Editing a nanobody against a Phytophthora PH domain-containing protein

A binder at this site on a PH domain-containing protein from Phytophthora faced a chemically mixed surface. Lysines and arginines lay along the strands, acidic residues sat in the loops, and nonpolar side chains and exposed backbone ran between them. Covering such a surface costs its polar groups their water, so a binder must offer them new partners while fitting the shape beneath. All structures and binding outcomes described here were computed predictions, not measurements.

Target sequence: MEGYLEKQSSENPKLWKKRWFVMQESKLFYYKSQGDVKEQKPTDDTCCGVISMENIESVTTAKDFGVAAFQIRMESRRYVLRAESKDMMHEWLFNFQKSIANIVSALSRSQVCVRLSFNGIVCD

Starting nanobody: DVQLQASGGGSVQAGGSLRLSCVASQNILIFDNVGWYRQVPGSQRERVALISGGSPFYAGSVEGRFTISRDNAKNSIYLQMNNLKPEDSAVYYCRAQGDYDYWGQGTQVTVSS

Folding the sequences together gives this model.
């Protein structure tokens, strides 16, 4: 799955940056624009960041930031994202669920846990 | 404004080890990525290693030999370089990328055969 999302700036929480997100296998890449996608390697110069799905603790709605907002919680950081619509947000949440479920199937039970909630994906 | 100070470079023989350090003037957890680049005179800087989303990633030329790490309490990023080769000789720069790009001053690594 791929598309534009607004990402809350961690340096200034009042600012939102448009980023092109690409969900590929067990990784979520993001770029300044769609045209910046090259070989989908974390070491590509145009790659702004990479989120490994196995490191996600939870993916939940973030209603305080809007009806189409959701958050990715990591041990050391939280990402707050906004889709262009509530339907698009749910599509992203579904694809997170699918990607995490595939990781759990490929890994031993002791490394990753996933709990699904009514409003999003939670990994305890 | 973020300031980065790189250190730990030097001269070693092939097969040797060095550990680079980079101290940030503020919390490094807020960045999209933190990492190390290197540059040989006459060439473009290349991305050697980064931490993004809590995971390390490496260029193929250094994978298995280099280890990037961080100490969040010290706002520091490290690069442990093992089994060094003459082709690893370069100026090494630390980088923190968020809304802006922040670069360290660089530290010279020289590996003799």
């Amino acid at each position: 799955m791929e598309g534009y999302l607004e990402k809350q700036s961690s340096e200034n929480p009042k600012l939102w940056k448009k980023r092109w997100f690409v969900m590929q296998e067990s990784k979520l890449f993001y770029y300044k624009s769609q045209g910046d996608v090259k070989e989908q390697k974390p070491t590509d110069d145009t790659c702004c960041g990479v989120i490994s799905m196995e490191n996600i603790e939870s993916v939940t709605t973030a209603k305080d930031f809007g009806v189409a907002a959701f958050q990715i919680r990591m041990e050391s950081r939280r990402y707050v994202l906004r889709a262009e619509s509530k339907d698009m947000m749910h599509e992203w949440l579904f694809n997170f669920q699918k990607s995490i479920a595939n990781i759990v199937s490929a890994l031993s039970r002791s490394q990753v846990c996933v709990r699904l909630s009514f409003n999003g994906i939670v990994c305890d | 404004d973020v300031q980065l100070q790189a250190s730990g470079g030097g001269s070693v023989q092939a097969g040797g080890s060095l550990r680079l350090s980079c101290v940030a003037s503020q919390n490094i957890l807020i960045f999209d990525n933190v990492g190390w680049y290197r540059q040989v005179p006459g060439s473009q800087r290349e991305r050697v290693a980064l931490i993004s989303g809590g995971s390390p990633f490496y260029a193929g030329s250094v994978e298995g030999r280099f280890t990037i790490s961080r100490d969040n309490a010290k706002n520091s990023i490290y690069l442990q370089m093992n089994n060094l080769k003459p082709e690893d000789s370069a100026v090494y720069y630390c980088r923190a990328q968020g809304d802006y790009d922040y670069w360290g001053q660089g530290t010279q690594v020289t590996v003799s055969s």

Residues are numbered sequentially along each chain, without an antibody numbering scheme, and edits always refer to the binder. At the start, binder D32 in CDR1 formed salt bridges with target K7 and R77. CDR2 lay against target K27, P42, V50 and N55, framework R47 hydrogen-bonded to the backbone of the loop containing target P42, and CDR3 met target E11. Each mutant was built on the best design so far and compared with it.

The first mutant, I30M+G54K+F57A+A59V, was predicted to be very harmful. It gave no reliable binding pose, so its contacts could not be read. Binder F57 had rested on target K27, P42 and V50, and alanine would leave most of that space empty, but no single edit could be blamed.

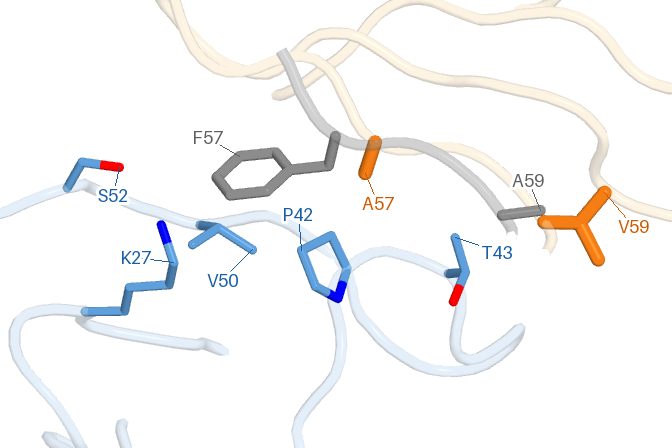
F57A and A59V near target K27, P42, T43 and V50, with old side chains gray, new ones orange and target residues blue. Throughout, dashed lines are the polar contacts of just the one model drawn; the text counts only contacts that most of the models share.

With F57E alone, predicted affinity decreased sharply. The glutamate in CDR2 formed a salt bridge with target K27 and still touched P42, but it no longer packed on V50, and binder L50 lost its packing on target T43. An exposed ion pair was probably poor payment for a ring that covered nonpolar surface.

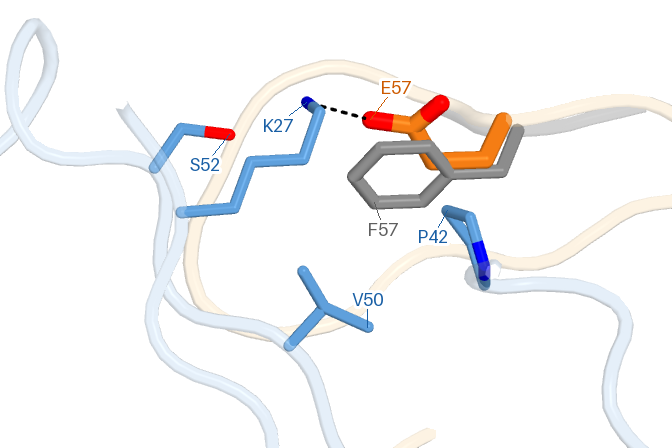
F57E beside target K27, P42 and V50.

S55Y was predicted to stabilize the complex. The CDR2 serine had hydrogen-bonded to target N55, whereas tyrosine packed against N55 and reached M74. Nearby, the backbone of binder G53 traded its hydrogen bonds with target V50 and N55 for one with Y79. Binder D32 gained a salt bridge to target R19, while binder F57 slipped off target K27. The added packing or these rearrangements may have supplied the gain, and this mutant became the best design so far.

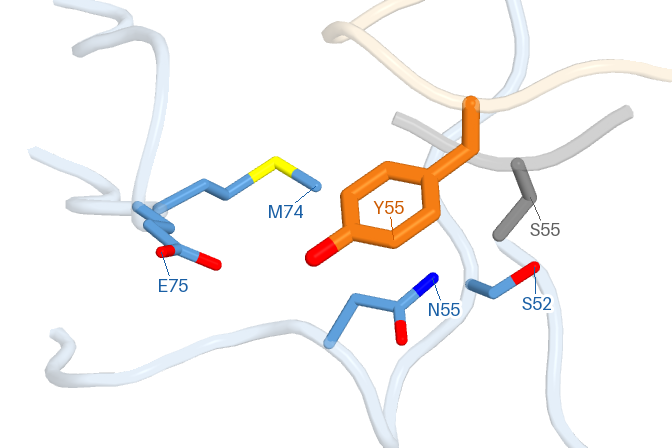
S55Y beside target N55 and M74.

F31Y, in CDR1, underperformed in silico. Phenylalanine had packed on target E11 and hydrogen-bonded through its backbone to R77, but tyrosine only grazed them. The pose shifted, and although some new contacts formed, binder D32 lost its salt bridges to target K7 and R19. Even an added hydroxyl apparently could not be accommodated without moving the binder.

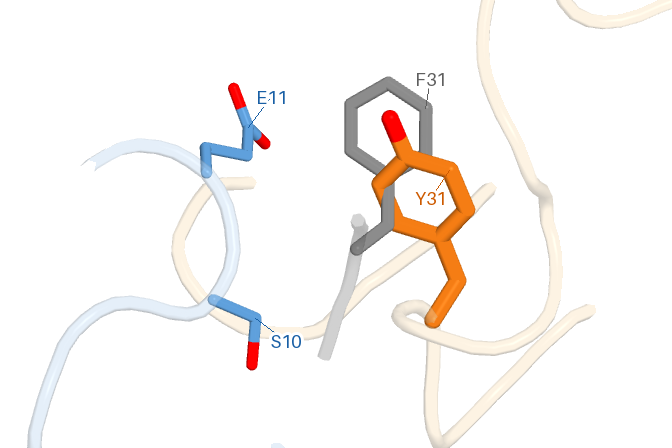
F31Y near target S10 and E11.

N33S left predicted affinity essentially unchanged. Like asparagine, serine at this CDR1 position hydrogen-bonded to the backbone of target C48, suggesting that either small polar side chain could do the job. Contacts elsewhere were both gained and lost, and the edit was not kept at this point.

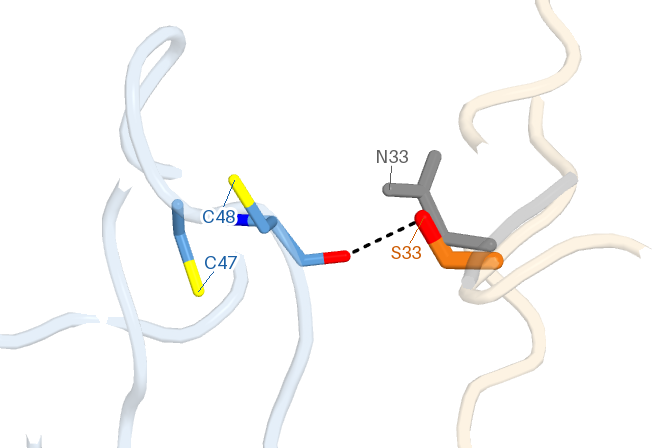
N33S beside target C47 and C48.

The modelled interaction became far weaker with I30E+N33Q+F57L+G98P. No trustworthy pose emerged. The edits put a negative charge where isoleucine had packed on target E11, lengthened the partner of target C48, removed the ring over target P42 and V50, and constrained the CDR3 backbone. Any of these could have contributed.

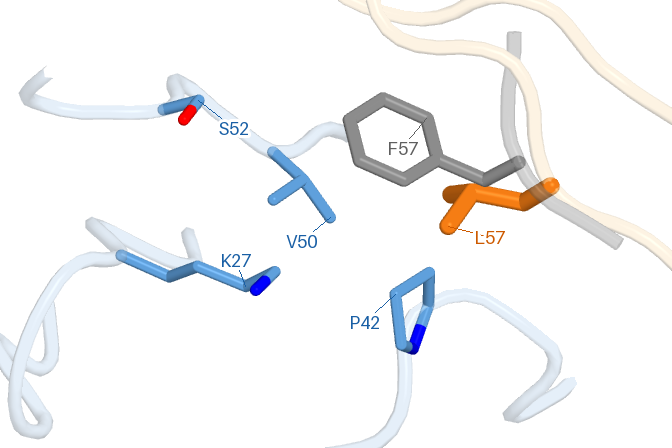
F57L near target K27, P42 and V50.

I30M+S52L+Y55S+A59V was predicted to destabilize the complex severely. Again, the binder could not be placed with confidence. Binder S52 had hydrogen-bonded to the backbone of target V50, which a leucine side chain cannot do, but that possible loss could not be separated from the other changes.

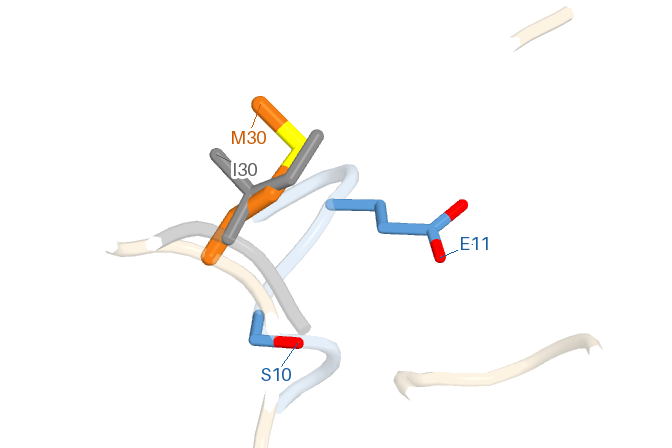
I30M near target S10 and E11.

G53D caused a large decrease in predicted affinity. The backbone of this CDR2 glycine had hydrogen-bonded to target S76 and Y79. Aspartate bonded to the backbone of target S52 instead, and binder Y55 lost its packing on target M74. A side chain at this close approach may have crowded the loop, with the extra cost of partly burying a charge.

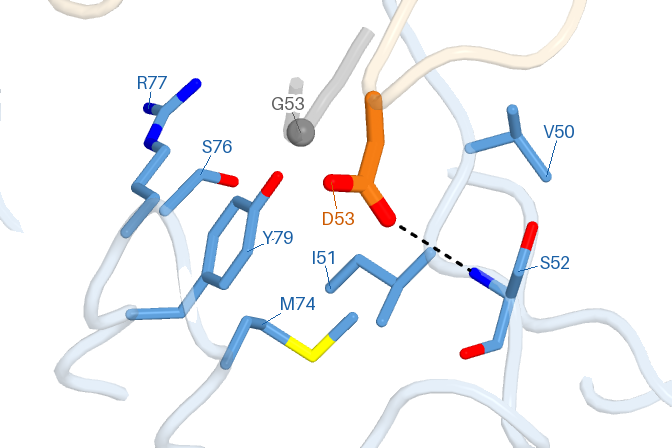
G53D among target S52, M74, S76 and Y79.

F57R was also predicted to be strongly harmful. Arginine kept contact with target P42 but gave up V50, and it hydrogen-bonded to the backbone of target P42 and C47. Binder R47 lost its own bonds to those same residues, and binder D32 lost its salt bridge to target R19. The new arginine seemed to take over existing bonds while sacrificing the ring's packing.

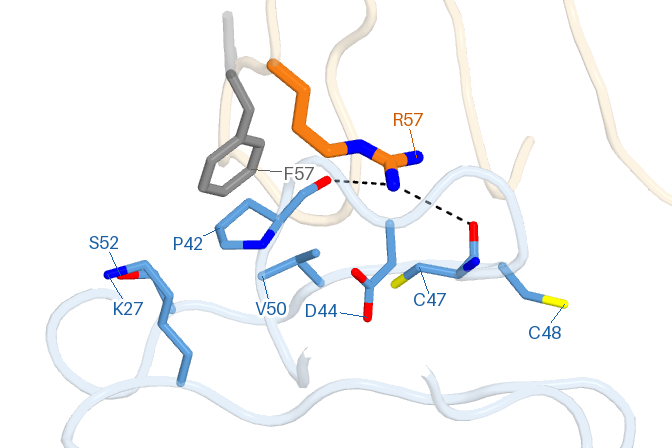
F57R beside target P42, C47 and V50.

G98I, in CDR3, made the modelled interaction much weaker. Glycine had only brushed target E11 and R19, whereas isoleucine packed on E11 and made a backbone hydrogen bond to R19. However, binder I30 lost its backbone bond to target S10, and binder F31 lost its packing on target E11. The branched side chain probably gained its contact at the expense of CDR1.

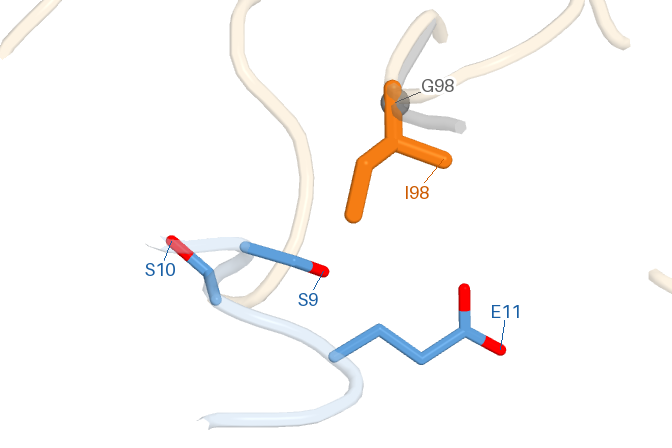
G98I near target S9, S10 and E11.

Y58H was predicted to be harmless but no help, and it was not kept. Both rings barely reached target T43, so this CDR2 position had little direct contact to lose.

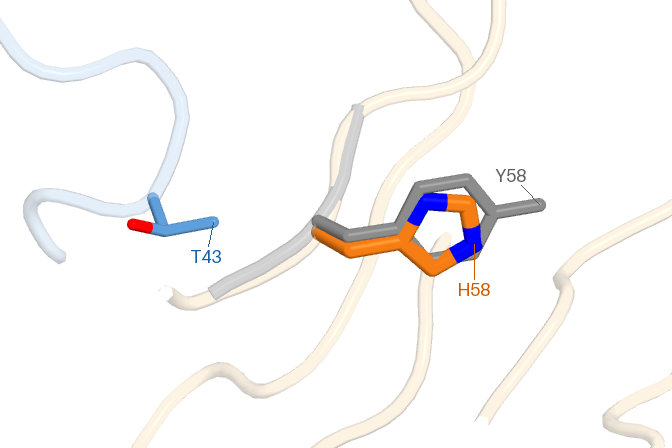
Y58H near target T43.

With Y58R, predicted affinity decreased. Arginine was just as marginal a neighbor of target T43, although binder G53 lost its backbone hydrogen bond to target Y79. The contacts at position 58 did not explain the result.

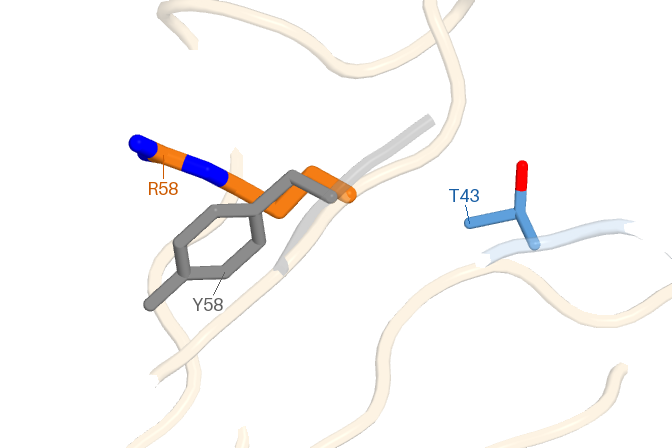
Y58R near target T43.

I30L+N33S+Y55S+F57Y outperformed the best design so far in silico. Binder L30 packed on target S10, where isoleucine had bonded to S10 through its backbone and packed on E11. Binder S33 kept the bond to the backbone of target C48, and binder Y57 covered target K27 as well as P42 and V50. With serine back at position 55, its hydrogen bond to target N55 returned, as did those from binder G53 to target V50 and N55. Binder D32 gave up target R19, and binder G53 gave up target Y79.

No edit could take sole credit, but the result showed that an earlier gain such as S55Y could be undone within a combination that fared better in the predictions. All four edits were carried forward.

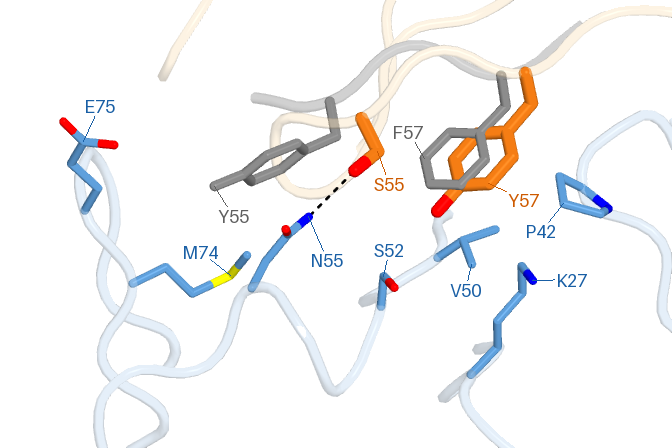
F57Y and Y55S near target K27, P42, V50, N55 and M74.

For L30D+S33V+S52M+R95Y, predicted affinity fell steeply. No dependable pose was found. Binder L30 had packed on target S10, while binder S33, S52 and R95 had hydrogen-bonded to the backbone of target C48, V50 and D45, respectively. Replacing several backbone partners together was a plausible cause, though none was tested alone.

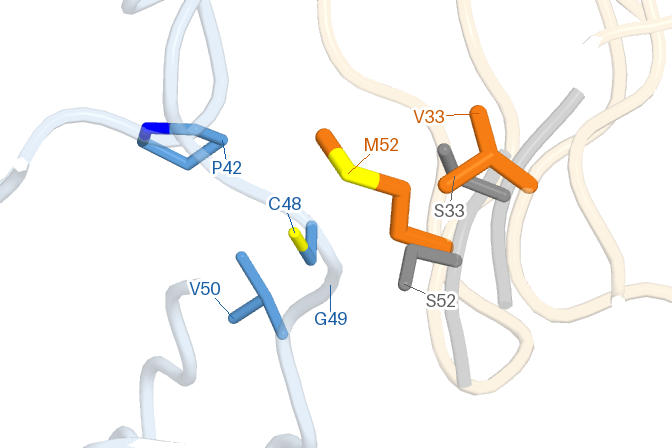
S52M and S33V near target C48, G49 and V50.

Q97V was predicted to be helpful. The CDR3 glutamine had hydrogen-bonded to the backbone of target C47, whereas valine packed on C48. Binder G98 also gained a backbone hydrogen bond to target R19, and binder Y102 gained packing on target E11. A compact nonpolar side chain may have suited the cysteine and settled the loop better than a long, flexible amide. This mutant became the best design so far.

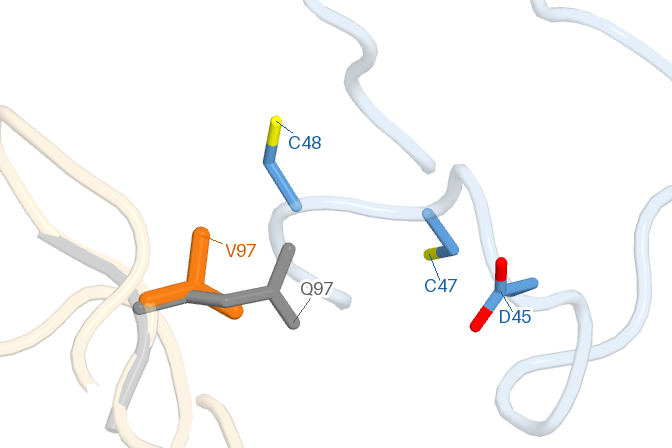
Q97V beside target D45, C47 and C48.

G53L was predicted to destabilize the complex. Where glycine had made only light contact, leucine packed on target I51, M74, R77 and Y79, but binder D32 lost its salt bridge to target R77. As with aspartate, adding a side chain here seemed to disturb neighboring interactions that were worth more than the new ones.

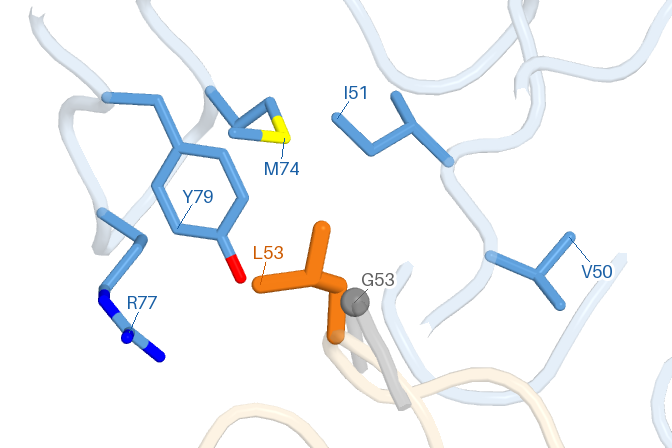
G53L among target I51, M74, R77 and Y79.

Y57R underperformed by a wide margin in silico. Tyrosine had covered target K27, P42 and V50. Arginine kept only the packing on P42 and brought its positive charge close to K27, while binder R47 switched a backbone partner from target C47 to T43. Repulsion may have added to the cost, but the lost ring was the feature shared with F57E and F57R.

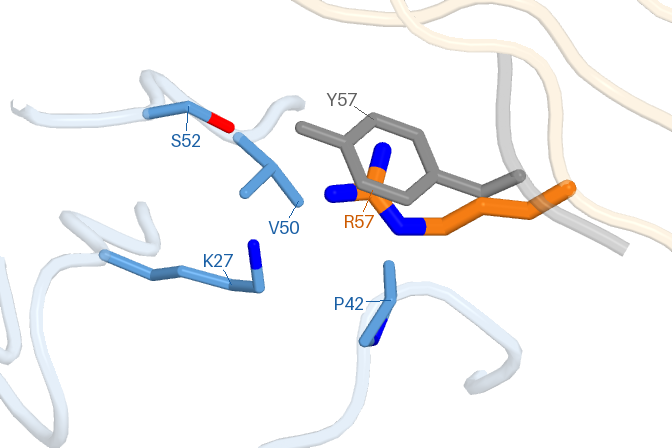
Y57R beside target K27, P42 and V50.

G98I, tried on this newer background, was again predicted to be very harmful. Isoleucine packed on target E11, but the glycine's backbone bond to target R19 disappeared, and binder Q26 and F31 both lost contact with target E11. The repeated loss of F31 packing suggested competition for the same space.

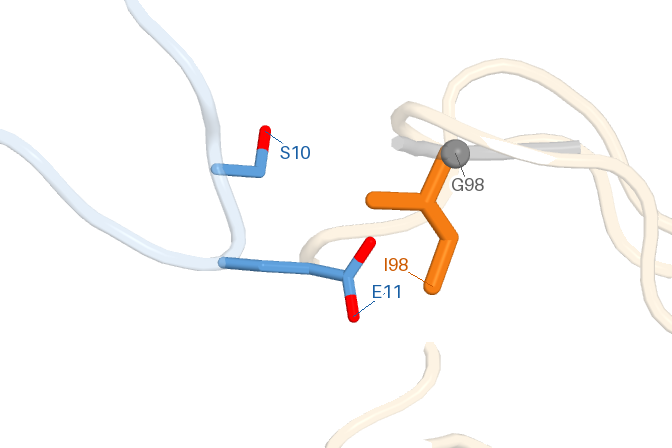
G98I near target S10 and E11.

The best design overall was the Q97V mutant, which differed from the start by I30L+N33S+F57Y+Q97V. It far outperformed the starting nanobody in silico, and its interface was modelled with confidence.

Final nanobody: DVQLQASGGGSVQAGGSLRLSCVASQNILLFDSVGWYRQVPGSQRERVALISGGSPYYAGSVEGRFTISRDNAKNSIYLQMNNLKPEDSAVYYCRAVGDYDYWGQGTQVTVSS

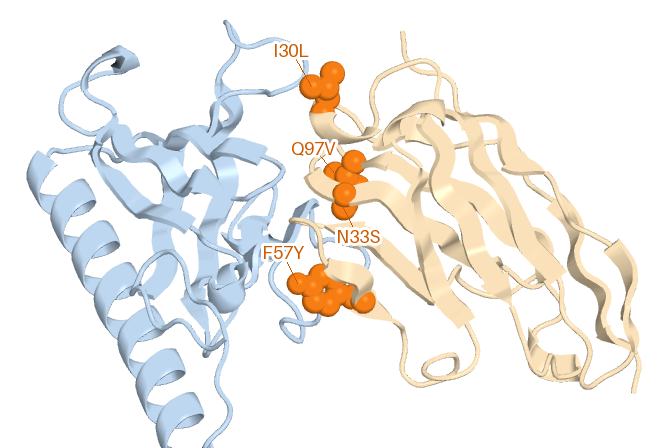
The final complex, with the target pale blue, the binder pale orange and side chains that differ from the start shown as orange spheres.

For this target, the predictions favored an aromatic ring at binder position 57 over target K27, P42 and V50, a compact nonpolar residue at 97 against target C48, and phenylalanine at 31 beside target E11. They accepted leucine at 30, serine or asparagine at 33 to bond with the target backbone, and serine or tyrosine at 55 depending on the background. The favored design also retained binder D32 paired with target K7 and R77, binder R47, S52 and R95 bonded to the target backbone, and binder D99 and Y102 at the loop containing target E11, although none of these was tested alone.

The predictions favored keeping glycine at binder positions 53 and 98, and avoiding either charge at 57, tyrosine at 31 and arginine at 58. Above all, they argued against new contacts that displaced the interactions already holding the neighboring loops in place.